The target, a bacterial XRE family transcriptional regulator: MKNFKGSMSMSEAVRRMVDDSGLPLKAIAAETGKGYTTLYRELDSEDDGAKIGVDTLPLLIRACCGDAPQEPPLPLVVLAARFGFRLVSDDVQPDKDDVRDECLDDGQALAAFHRAVREGKANPHTIEQMATELATEIAETSAAYASEWERQNRELQ

The starting binder, a nanobody numbered sequentially along its chain: QVQLQESGGGLVQPGGSLRLSCAASGRTFNIYAMSWFRQAPGKEREFVAVALVKIGETFYADSVQGRFTVSRDDAKNTVYLQMNSLKPEDTAVYYCAIILFDSSGRRTTYWGQGTQVTVSA

The site on the target ran from Ser21 to Glu31 and from Arg62 to Gln70, taking in both helices and loops. The binder's framework residues Phe37 and Phe47 lay against target Gly22 and Pro24, while its CDR2 covered Pro24 and the helical face of Lys26, Ala27, Ala30 and Glu31. CDR1 reached Leu23, Glu31 and Ala63, and CDR3 met Ser21, Leu23 and the stretch from Cys64 to Gln70.

Each candidate was made from, and compared with, the best design so far, called the template. All structures and effects here came from computational prediction, and real binding may differ.

## Candidate 1: Y32I

The binder's Tyr32, in CDR1, rested against target Leu23 and Glu31 and hydrogen-bonded to the backbone of Ala63. With Y32I applied, contact with the target was predicted to weaken sharply. The model could no longer place the binder reliably. Isoleucine is hydrophobic but lacks tyrosine's reach and hydroxyl, which probably mattered for bridging the two stretches of the site.

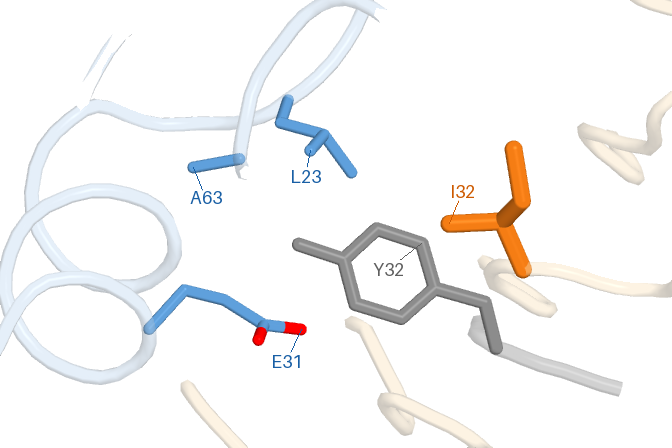
Y32I beside target Leu23, Glu31 and Ala63, with the old side chain gray, the new one orange and target residues blue. Only one of the repeated predictions is pictured each time, with dashes for its possible hydrogen bonds; the text follows the consensus of the predictions, so the two can differ.

## Candidate 2: E57Q and G105F

Binder Glu57, in CDR2, only grazed target Ala30, while Gly105, in CDR3, shared a backbone hydrogen bond with target Ala68. The modelled grip of the E57Q and G105F variant loosened greatly, and no dependable complex emerged. A large ring may have crowded the close backbone pairing, though the two edits could not be judged separately.

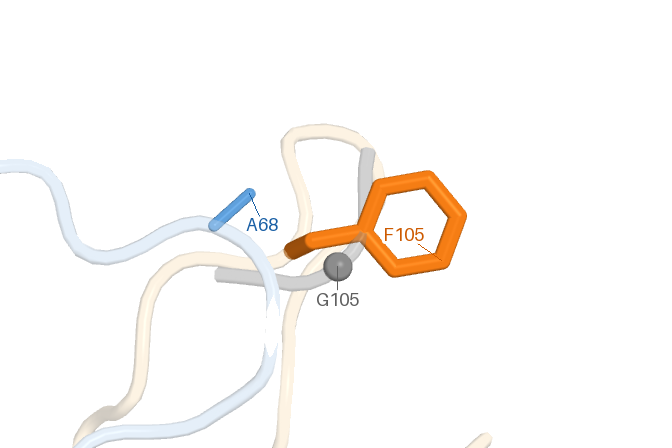
G105F beside target Ala68.

## Candidate 3: R107K

The binder's Arg107, in CDR3, hydrogen-bonded to the backbones of target Ser21 and Cys64 and lay along Cys64 and Cys65. Swapped into the template, R107K impaired predicted binding and left the binder's placement uncertain. Lysine kept the positive charge, so the loss likely came from giving up arginine's broad guanidinium group, which can donate hydrogen bonds in several directions at once.

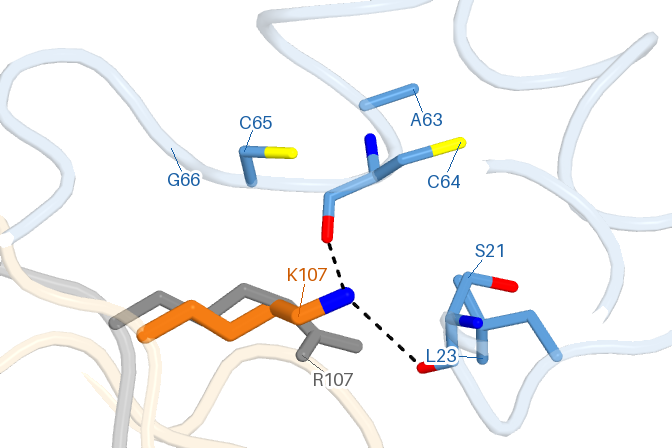
R107K among target Ser21, Leu23 and Ala63 through Gly66.

## Candidate 4: G105D

G105D on its own replaced the CDR3 glycine that paired with the backbone of target Ala68. Its computed effect on binding was about neutral, and the template was kept. Asp105 merely brushed Ala68, without the earlier hydrogen bond. Apparently neither glycine nor that bond was essential, and a small polar side chain could be accommodated.

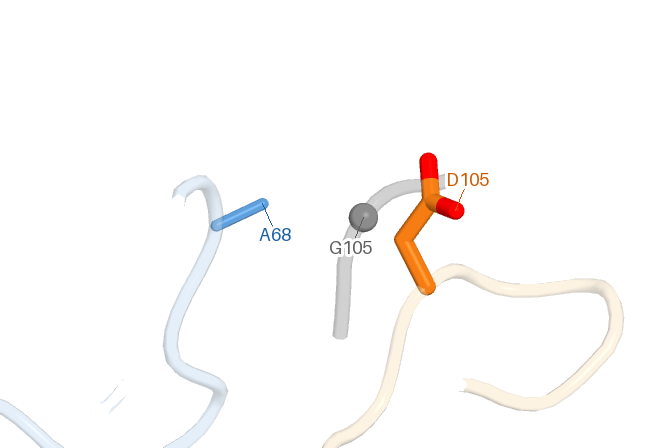
G105D beside target Ala68.

## Candidate 5: L52A and G105Y

Binder Leu52, in CDR2, sat against target Ala27 and Glu31, and Gly105 still paired with Ala68. When L52A and G105Y were applied, predicted contact fell away steeply, with no trustworthy arrangement of the two proteins. Alanine would cover less of the helix, and tyrosine might crowd the CDR3 pairing. Either or both could have been responsible.

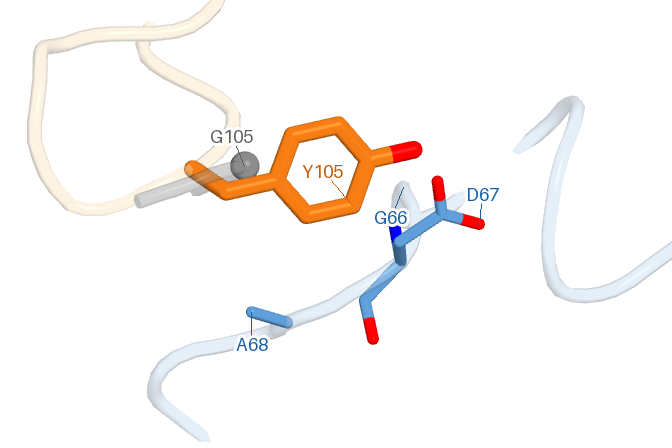
G105Y, laid onto the template's pose, near target Gly66, Asp67 and Ala68.

## Candidate 6: L52A and I99K

Here L52A, at the contact with target Ala27 and Glu31, came with I99K in CDR3, where binder Ile99 had leaned on target Leu23. The variant's expected grip was far looser, and the model settled on no clear binding position. Putting a charge against a hydrophobic leucine is usually costly, but the shortened side chain at 52 may have done as much harm.

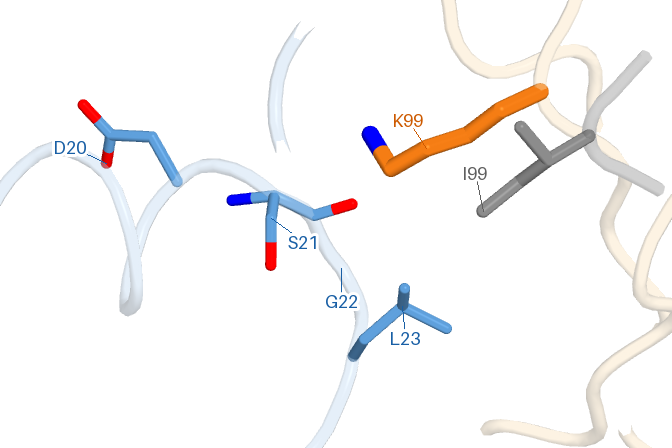
I99K, laid onto the template's pose, near target Asp20, Ser21, Gly22 and Leu23.

## Candidate 7: L52P and F59L

Both edits fell in CDR2, where Leu52 met target Ala27 and Glu31, and Phe59 spread across Lys26, Ala27 and Ala30. Introduced together, L52P and F59L severely impaired modelled binding, and the geometry of the complex became unreliable. Proline may have distorted the loop, while leucine offers less flat surface than phenylalanine for covering a helix face rich in alanine.

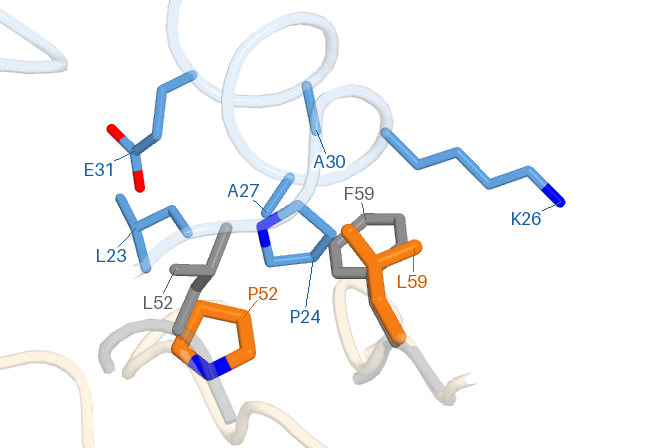
F59L and L52P, laid onto the template's pose, against target Leu23, Pro24, Lys26, Ala27, Ala30 and Glu31.

## Candidate 8: K54R

The binder's Lys54, in CDR2, had no lasting contact with the target. K54R was predicted to be favorable, and this candidate became the template. Arg54 formed a salt bridge with target Glu31 and a hydrogen bond to its backbone. Since the charge was unchanged, arginine's extra reach and additional donors probably let it engage side chain and backbone together.

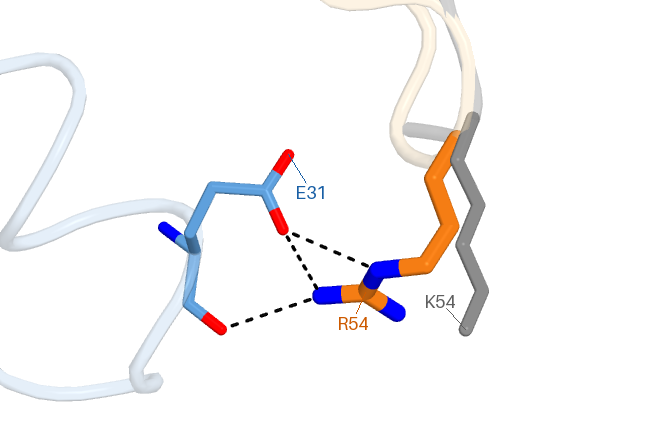
K54R beside target Glu31.

## Candidate 9: Y32K and I55Y

In the new template, Tyr32 touched target Leu23, Glu31 and Ala63 and kept its hydrogen bond to Ala63, while Ile55, in CDR2, rested on Ala30. With Y32K and I55Y, contact was expected to weaken drastically. No credible docking remained. Lysine might have seemed a match for Glu31, but it could not supply the ring that likely suited this position, and the added bulk at 55 may also have hurt.

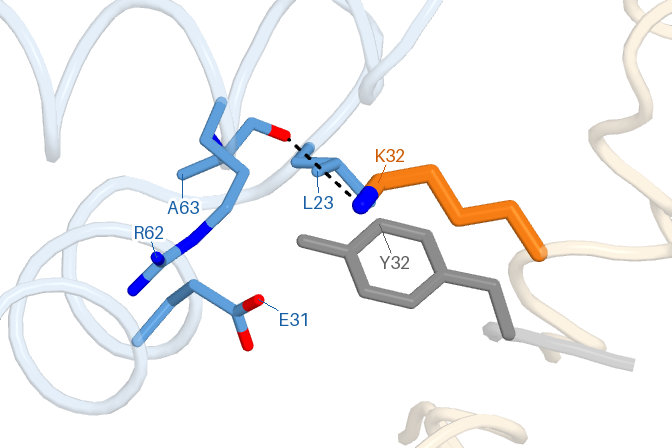
Y32K among target Leu23, Glu31, Arg62 and Ala63.

## Candidate 10: L52M and T109D

L52M changed the CDR2 residue lying on target Ala27 and Glu31, and T109D changed a CDR3 residue with no persistent contact. The variant's predicted grip tightened, and both edits passed into the template.

Met52 kept leucine's partners and also reached target Leu23, while Asp109 stayed clear of the target. Binder Ile55 gained contact with Glu31, although Tyr32 lost Leu23 and Arg107 lost Cys65. Methionine's long, flexible chain plausibly fitted this hydrophobic patch better, but its share of the gain was not isolated.

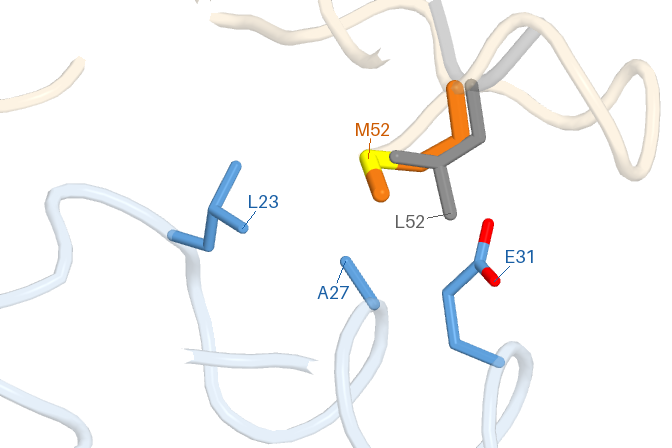
L52M beside target Leu23, Ala27 and Glu31.

## Candidate 11: Y32D

Binder Tyr32 now lay against target Glu31 and Ala63, still hydrogen-bonded to the latter's backbone. Placed in the template, Y32D greatly impaired computed binding. Asp32 put a negative charge close to Glu31, and binder Arg54 lost its hydrogen bond to that residue's backbone. Repulsion probably compounded the loss of the ring and hydroxyl, which every replacement at 32 had lacked.

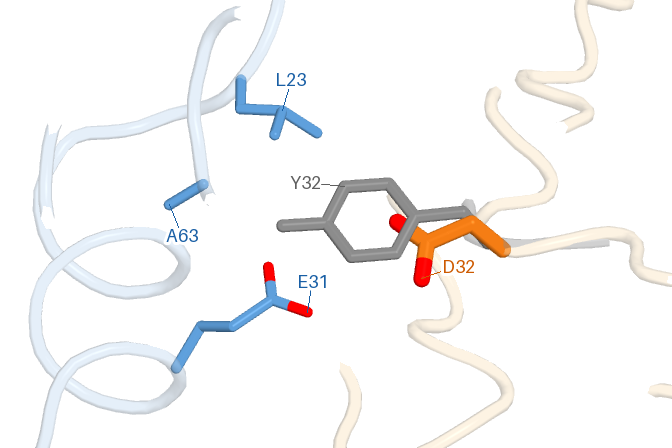
Y32D beside target Leu23, Glu31 and Ala63.

## Candidate 12: M52F

The binder's Met52 nestled against target Leu23, Ala27 and Glu31. M52F came out as strongly unfavorable in the prediction, with no convincing fit to the target. Hydrophobicity alone was evidently not enough. A rigid ring was probably too broad for a space that had accepted leucine and methionine.

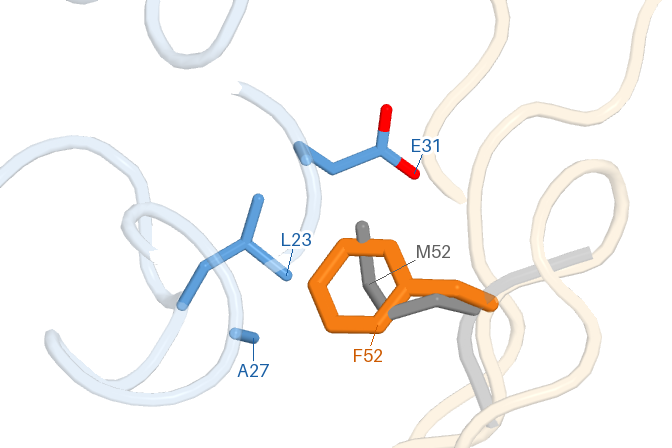
M52F, laid onto the template's pose, against target Leu23, Ala27 and Glu31.

## Candidate 13: M52H and R54H

Histidine replaced both Met52, which covered target Leu23, Ala27 and Glu31, and Arg54, which held Glu31 by charge and hydrogen bonding. Under M52H and R54H, modelled contact weakened markedly, and the binder's position was left in doubt. A polar ring likely suited the patch at 52 poorly, and at 54 a short, mostly neutral histidine would struggle to keep the salt bridge. Their separate costs were unknown.

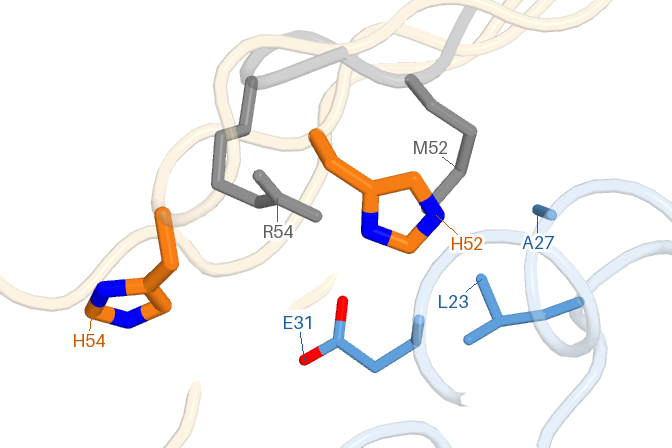
M52H and R54H beside target Leu23, Ala27 and Glu31.

## Candidate 14: R54I and I55A

Binder Arg54 was paired with target Glu31, and its neighbor Ile55 lay over Ala30 and Glu31. The predicted grip of the R54I and I55A variant loosened. Ile54 made no consistent contact, and Ala55 only skimmed Glu31. Losing the salt bridge and the hydrophobic cover together probably accounted for the decline.

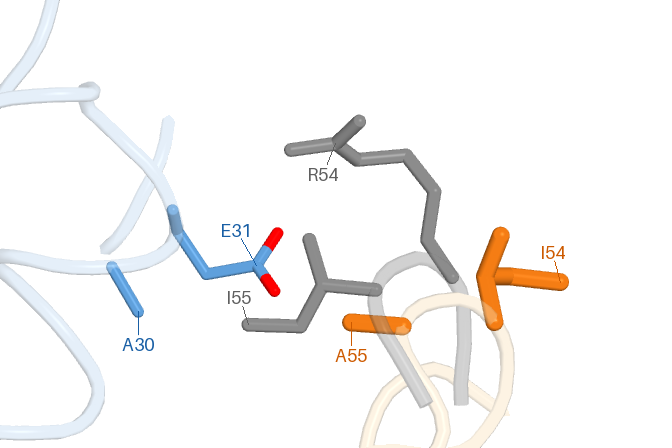
I55A and R54I beside target Ala30 and Glu31.

## Candidate 15: F29D and G56N

Neither Phe29, in the binder's CDR1, nor Gly56, in CDR2, was in regular contact with the target. Swapped in together, F29D and G56N boosted predicted binding and were carried forward as the new template. Asp29 and Asn56 made no stable contact either, so the contacts did not explain the gain. An effect on loop shape was possible, but neither edit could be credited alone.

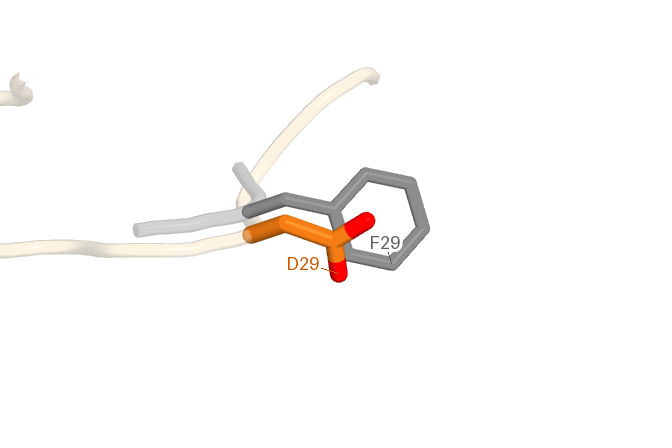
F29D, with no target residue close enough to be drawn.

## Candidate 16: A33M

The binder's Ala33, next to Tyr32 in CDR1, made only glancing contact with target Leu23. A33M was computed to be highly unfavorable, and the model found no secure way to seat the binder. The light contact probably concealed a tight space, with too little room for methionine.

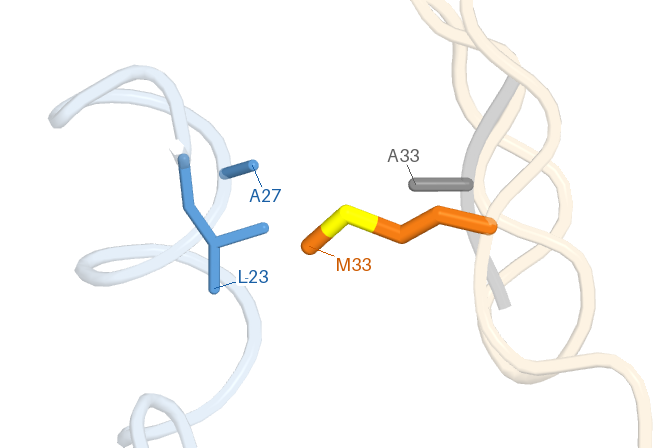
A33M, laid beside target Leu23 and Ala27.

## What the predictions favored

The best design overall was candidate 15, which carried F29D, L52M, K54R, G56N and T109D. It had a confidently modelled interface and was predicted to bind far better than the starting nanobody.

Its sequence: QVQLQESGGGLVQPGGSLRLSCAASGRTDNIYAMSWFRQAPGKEREFVAVAMVRINETFYADSVQGRFTVSRDDAKNTVYLQMNSLKPEDTAVYYCAIILFDSSGRRTDYWGQGTQVTVSA

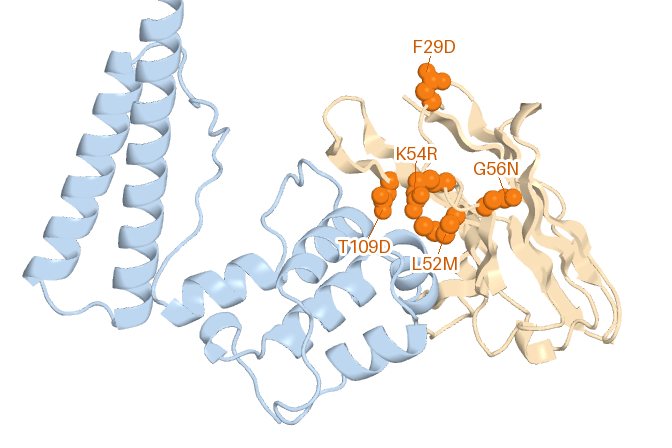
The whole final complex, with the target pale blue, the binder pale orange and the side chains that differ from the start as orange spheres.

Around target Glu31, the predictions favored arginine at binder position 54 for the salt bridge, and tyrosine at 32 to reach across to the backbone of Ala63. They also preferred arginine to lysine at 107, facing the backbones of Ser21 and Cys64. At both arginine positions, positive charge alone seemed to fall short.

The target patch of Leu23, Ala27 and Ala30 appeared to want hydrophobic side chains of the right shape: flexible methionine at binder 52 and small alanine at 33. Ile55, Phe59 and Ile99 completed that cover, though they were only ever edited alongside other residues. Binder Phe37, Phe47 and Val50 on target Gly22 and Pro24, Phe101 on Cys65 and Gly66, and Arg106 on Gln70 were never tested. Gly105 paired with the backbones of target Asp67 and Ala68 in the final design, and its position had earlier tolerated aspartate.

The predictions argued against replacing Tyr32, including with an acid that would face Glu31, and against bulk at 33 or a rigid ring at 52. With less certainty, because those edits came in pairs, they also disfavored alanine or proline at 52, loss of the charge at 54, a charge at 99 and aromatic rings at 105.